Interviewer: The target is a DUF2007 domain-containing protein from Flavobacteriaceae.

Target sequence: MEIEYIKVFTGSSILVNRLNSLLEEANIKTIIKDRVNSGNLAGFGALGNSIELYAANTDLDKANAVVENFKNEINS

Starting minibinder: STLREEMKDFIRKWDKILKKIERGEGSKEELLKFALRLIKSLARYMKYHGNHGLFRFTSWLIEQAEKRLKAGRLQQIVIIFAHLKELLKKKVQ

This is the structural model for those sequences.
Amino acid sequence: MEIEYIKVFTGSSILVNRLNSLLEEANIKTIIKDRVNSGNLAGFGALGNSIELYAANTDLDKANAVVENFKNEINS
Amino acid sequence: STLREEMKDFIRKWDKILKKIERGEGSKEELLKFALRLIKSLARYMKYHGNHGLFRFTSWLIEQAEKRLKAGRLQQIVIIFAHLKELLKKKVQ
């Protein structure tokens, strides 16, 4: 099976950066993709909910669990 | 609840602080330090009232703001606190 990066979350820069820090703590490699900017999220730009976060298919079950816990964190 | 009222209180105070910053009134750094103290107090309320998810998120934002403060990147702190305000607005309504 080839490693493929799958989109696991889309949102604002601050939400994506928080979730990314949680995924890194879980030792899950990620890719952040900014469709509007040059793909650099430094400084938490205020450009809406277009930032995408990807995780490898081999980590997908673990990544989705972290994402679901994160959604509960921000919606509680 | 009391946490809801504290979130509303922070939003109101942050709006006033932001207006002073935008008008160039006082020291931007000192105004942001004051806002940071307010956010730290709010985080303690979150933990005390058992909202551990929001507490962890807010604590992470405090860390991000403190790093920017040490680096002298004050406008980035304004952006961080604006994002916090928007999150809190959704929770109070």

Designer: All structures and effects on binding here are computed, not measured.

Interviewer: Up, down or flat: how does the binder substitution W60F affect predicted binding?

Designer: Down, sharply. W60 rests against the target's N17, R18 and F44, and the variant has no reliable pose. The smaller ring may offer too little contact in this starting interface.

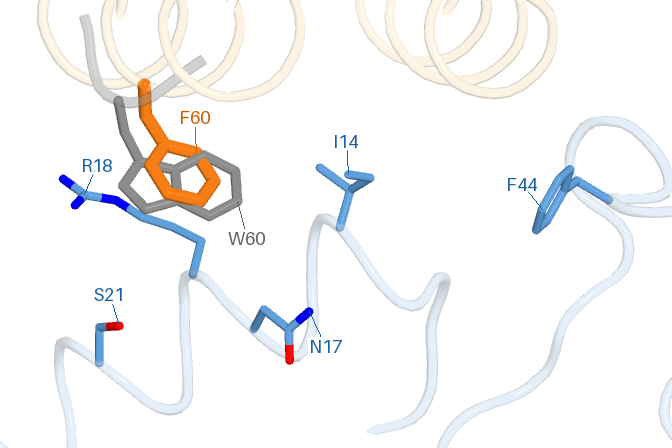
W60F beside target N17, R18 and F44, with the old side chain gray, the new one orange and target residues blue. Throughout, dashed lines are the polar contacts of just the one model drawn; the text goes by what most predictions agree on, which may be fewer bonds.

Interviewer: Is L87F expected to improve or spoil binding?

Designer: To improve it greatly, making this variant the incumbent. L87, on binder helix 4, only grazes target I74, whereas phenylalanine packs against both L15 and I74, probably covering that hydrophobic patch better. Elsewhere, binder F57 reaches target I14, binder H83 meets target F44, and binder R68 hydrogen-bonds to the target's A42 backbone.

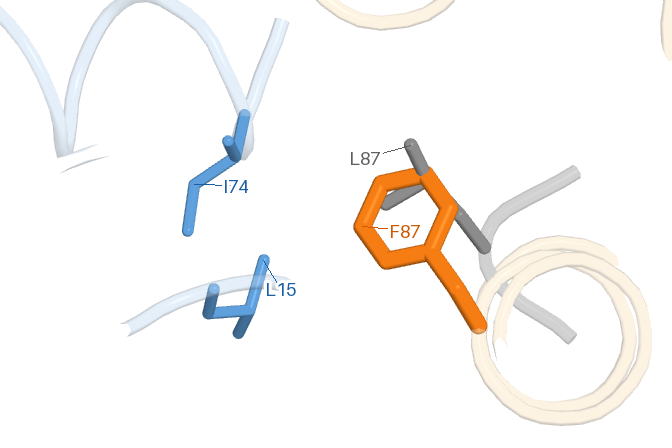
L87F with target L15 and I74.

Interviewer: Is W60K/L61S/A82R predicted to improve on the incumbent?

Designer: No, a large step backward, with no dependable pose. W60 lies on target N17, R18, S21 and F44, L61 on target I14, and A82 just brushes target L47. Lost hydrophobic surface or added positive charge could be responsible, but the substitutions cannot be separated.

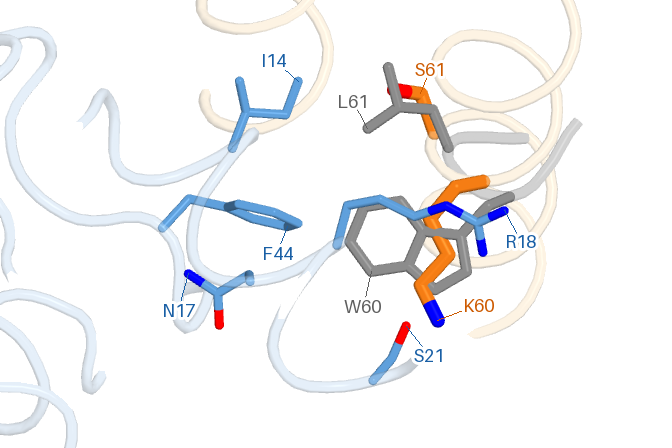
W60K and L61S overlaid on the earlier pose, near target I14, R18 and F44.

Interviewer: Does H83Q send predicted binding up, down or nowhere?

Designer: Up, and it is carried forward. Histidine packs against target I14, F44 and L47 and hydrogen-bonds to the F44 backbone. Glutamine keeps the I14 packing and bonds to the target backbone at S13, I14 and A46. Its flexible amide seems to fit well between helix and loop, although binder R68 loses its bond.

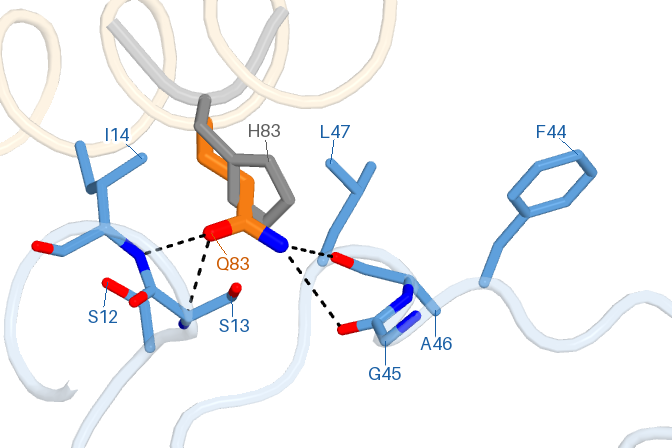
H83Q among target S13, I14, F44 and A46.

Interviewer: Should Q83R help or hurt?

Designer: It is predicted to hurt. Arginine still touches target I14, but its hydrogen bonds go to the backbone of target F44 and G45. The longer, charged side chain may fit less comfortably, and binder L54 also comes off target I74.

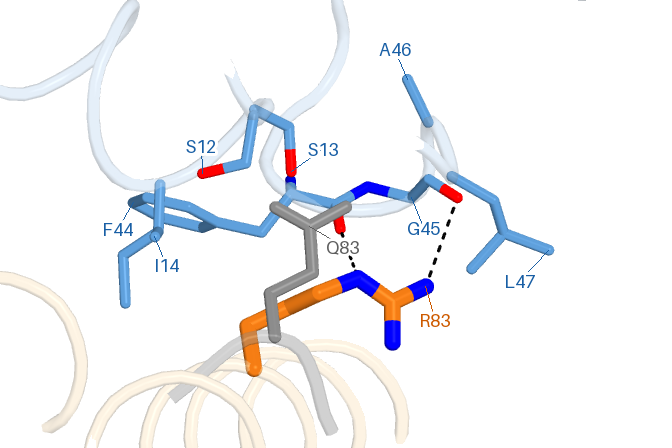
Q83R among target S13, I14, F44, G45 and A46.

Interviewer: Is F57R/L61M/K91N a predicted improvement?

Designer: No, a major setback, without a trustworthy pose. F57 spans target I14, L15, R18, E73 and I74, L61 touches target I14, and K91 bonds to the target's I74 backbone. Putting arginine on a largely hydrophobic patch beside target R18 looks costly, though the other substitutions may contribute.

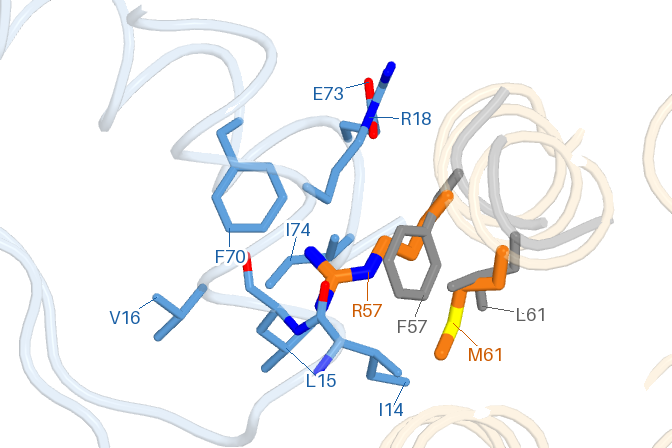
F57R and L61M overlaid on the earlier pose, near target I14, L15, R18 and I74.

Interviewer: Up, down or flat for F57R/W60Q/F87Q?

Designer: Far down in predicted binding, and the variant cannot be placed with confidence. Together these rings cover target I14, L15 and I74 and the helical surface at N17, R18 and S21. Polar replacements presumably cannot reproduce that packing, but no single loss can be blamed.

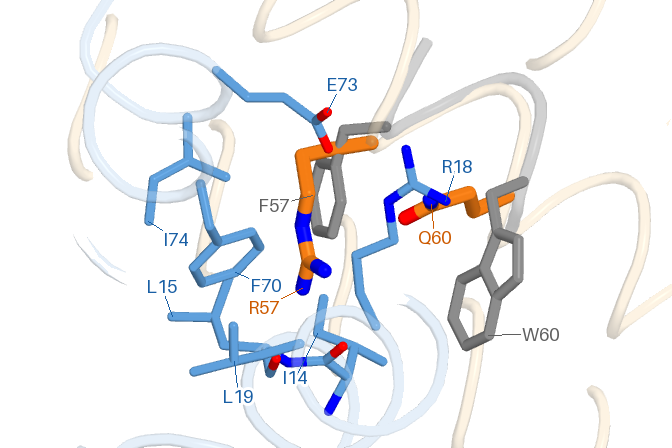
F57R and W60Q overlaid on the earlier pose, near target I14, L15, R18 and I74.

Interviewer: Does R56I tend to improve or spoil modelled binding?

Designer: It tends to spoil it. R56, on binder helix 3, forms a salt bridge with target E73, while isoleucine hardly reaches target R18 or E73. Losing the charge pair is a likely cause. Hydrogen bonds also disappear between binder N51 and target S76, and between binder Q83 and the target's S13 backbone.

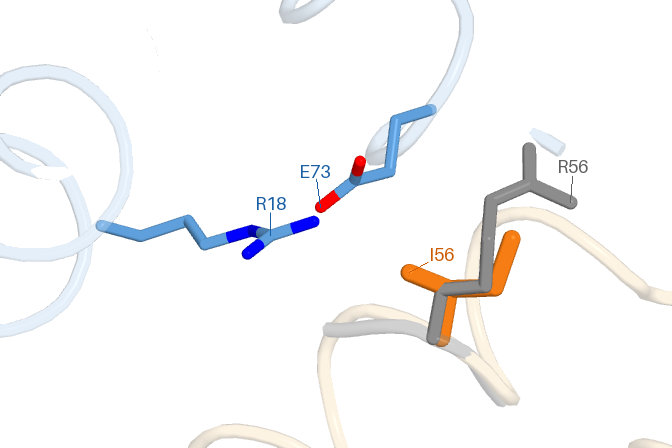
R56I with target R18 and E73.

Interviewer: Is I79A expected to beat the incumbent?

Designer: No, they are roughly equal, so isoleucine stays. Both side chains pack from helix 4 against F44 in the target's loop, suggesting that bulk matters little here.

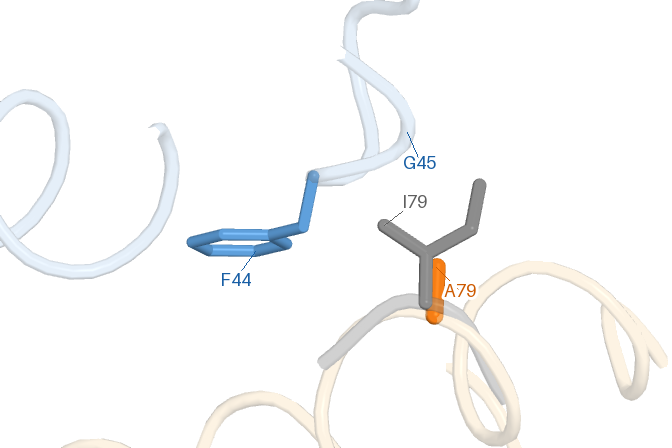
I79A with target F44 and G45.

Interviewer: Which way does predicted binding move with Q83F?

Designer: It stays flat, and glutamine is retained. Phenylalanine gives up the backbone hydrogen bonds but packs against target L15 as well as I14, which may compensate. Binder K91 gains a bond to the target's S76 backbone, while binder L54, F57 and W60 lose contact with target I74, I14 and S21, respectively.

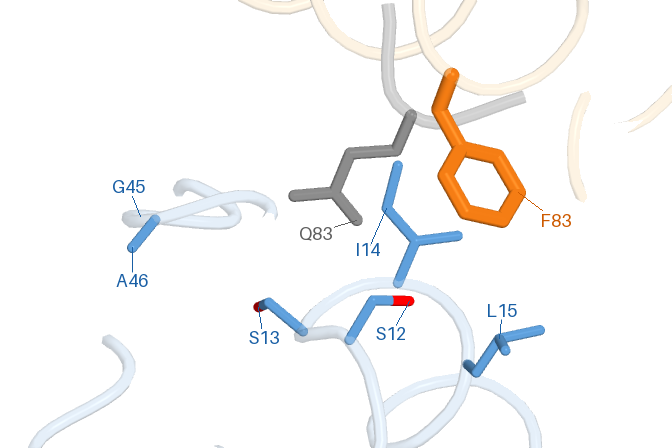
Q83F among target S13, I14, L15 and A46.

Interviewer: Is L84K expected to strengthen or weaken binding?

Designer: To weaken it severely, leaving no reliable pose. L84, on helix 4, only skims target I14, so its contacts do not explain the size of the drop. A charge may be poorly tolerated near that hydrophobic residue, or may disturb the binder's own packing.

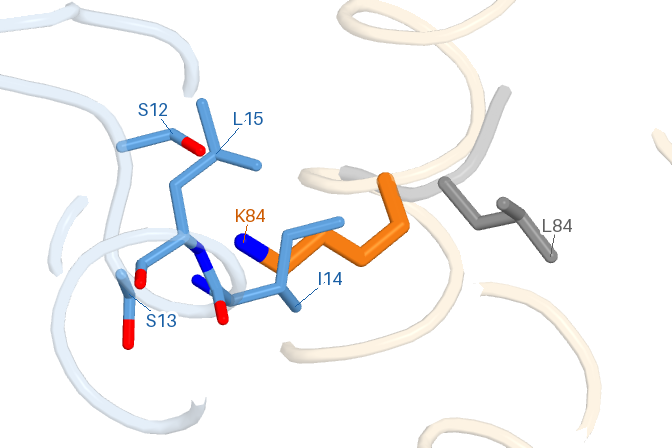
L84K overlaid on the earlier pose, near target S13, I14 and L15.

Interviewer: Is F34K/W60F/I79N predicted to improve on the incumbent?

Designer: Yes, an improvement, and all three are carried forward. Position 34, on helix 2, has no lasting target contact either way. F60 keeps tryptophan's contacts with target N17, R18 and S21. N79 still packs against target F44 and adds bonds to the G43 and F44 backbone. Binder R68 regains its bond to target A42, binder Q76 meets target G43, and binder Q83 trades its backbone bond at target A46 for one at F44.

Interviewer: How does that square with W60F alone?

Designer: The surroundings differ. By this stage W60 no longer touches target F44, and F87, Q83 and N79 may support the interface enough to permit a smaller ring. The added loop bonds could explain the gain, but no variant isolates I79N.

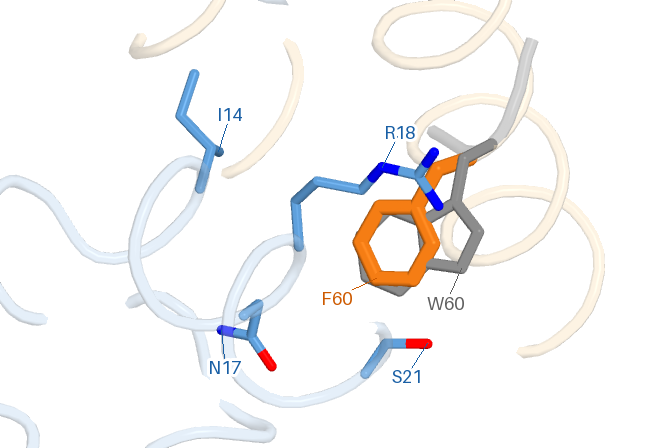
W60F with target I14, N17, R18 and S21.

Interviewer: Up, down or flat for L54F?

Designer: Flat in the prediction, so leucine stays. L54, on helix 3, packs against target I74 and shares a backbone hydrogen bond with target E73. Phenylalanine only grazes target E73 and S76. New contacts, from binder R68 to target F44 and binder K91 to the target's S76 backbone, may offset that loss.

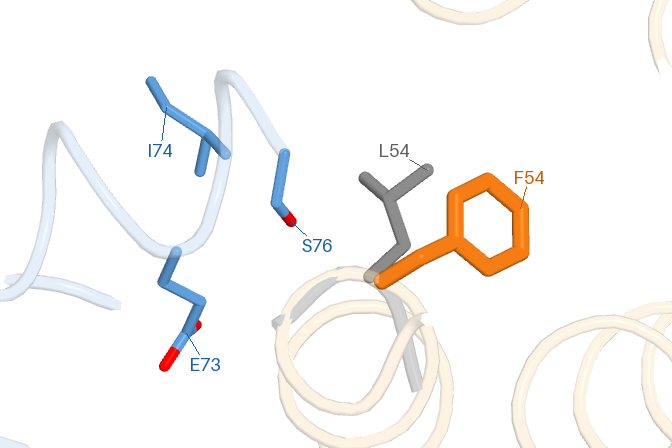
L54F with target E73, I74 and S76.

Interviewer: Does W14V improve or spoil computed binding?

Designer: It seems to do neither, and is not kept. Neither residue makes steady target contact from helix 1. Binder R56 no longer sits close to the like charge of target R18, with no evident benefit.

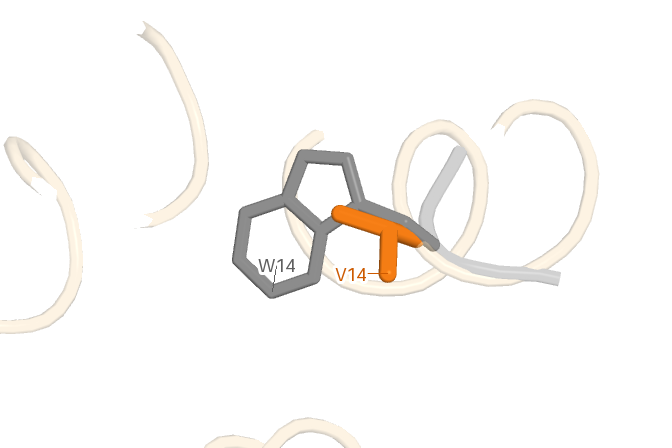
W14V, with no target residue near enough to draw.

Interviewer: Is F60Q/Q64V/Q83T a predicted advance on the incumbent?

Designer: No, a long step backward, with no credible pose. F60 covers target N17, R18 and S21, Q64 rests on target F44, and Q83 bonds to target S13, I14 and F44. Removing the ring while shortening both glutamines probably strips away too much contact, though their shares are unknown.

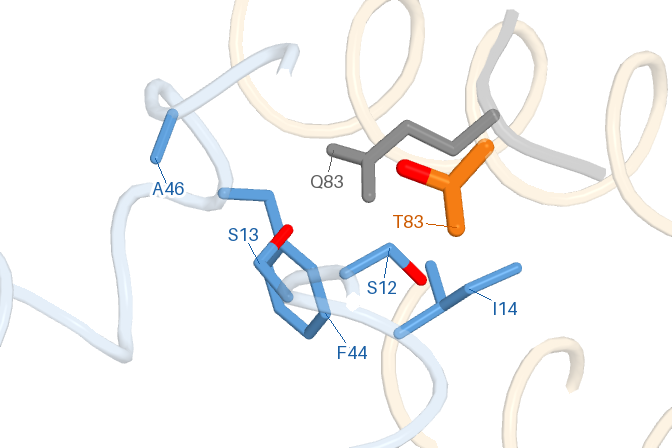
Q83T overlaid on the earlier pose, near target S13, I14 and F44.

Interviewer: And R56Y/L61V/K91H: up, down or flat?

Designer: Predicted binding falls steeply, and the pose becomes uncertain. R56 pairs with target E73 despite the nearby R18, L61 touches target I14, and K91 bonds to the target's I74 backbone. Tyrosine cannot form that salt bridge, and valine and histidine may lack reach. Any of these could contribute.

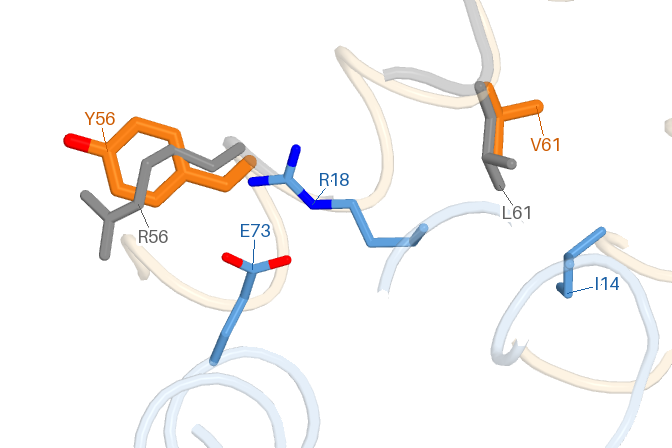
R56Y and L61V overlaid on the earlier pose, near target I14, R18 and E73.

Interviewer: Which design ranks best overall?

Designer: The one carrying F34K/W60F/I79N/H83Q/L87F. It is predicted to bind far better than the start, with a confidently modelled interface.

Its sequence: STLREEMKDFIRKWDKILKKIERGEGSKEELLKKALRLIKSLARYMKYHGNHGLFRFTSFLIEQAEKRLKAGRLQQIVNIFAQLKEFLKKKVQ

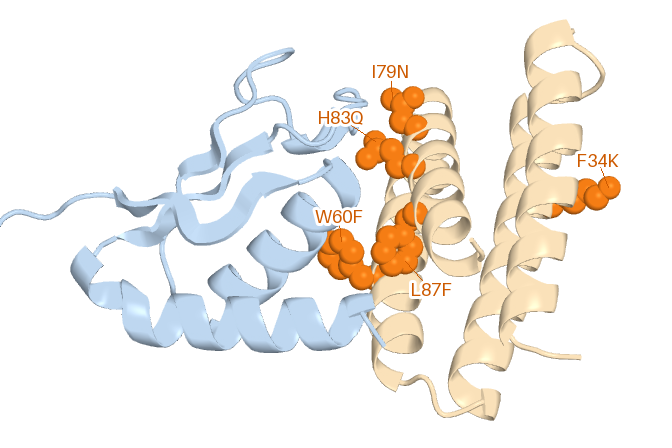
The final complex, with the target pale blue, the binder pale orange and side chains that differ from the start as orange spheres.

Interviewer: What does this target want from a binder?

Designer: The predictions favor hydrophobic cover of target I14, L15 and I74 from binder helices 3 and 4. Phenylalanine at 87 has the clearest support, with F57 and L61 packing on the same patch. They also favor an aromatic at 60 against target N17, R18 and S21, with the suitable ring depending on the rest of the design.

Around that core, they favor arginine at 56 for target E73 and glutamine at 83 for the target backbone, though phenylalanine at 83 does about as well. In the best design, binder N79 and R68 bond to the target backbone from A42 to F44, and binder K91 to that of I74, but their separate worth is unknown.

They argue against arginine at 83, lysine at 84, isoleucine at 56, and combinations that make the interface aromatics polar. Binder positions 14, 54 and 79 appear more forgiving.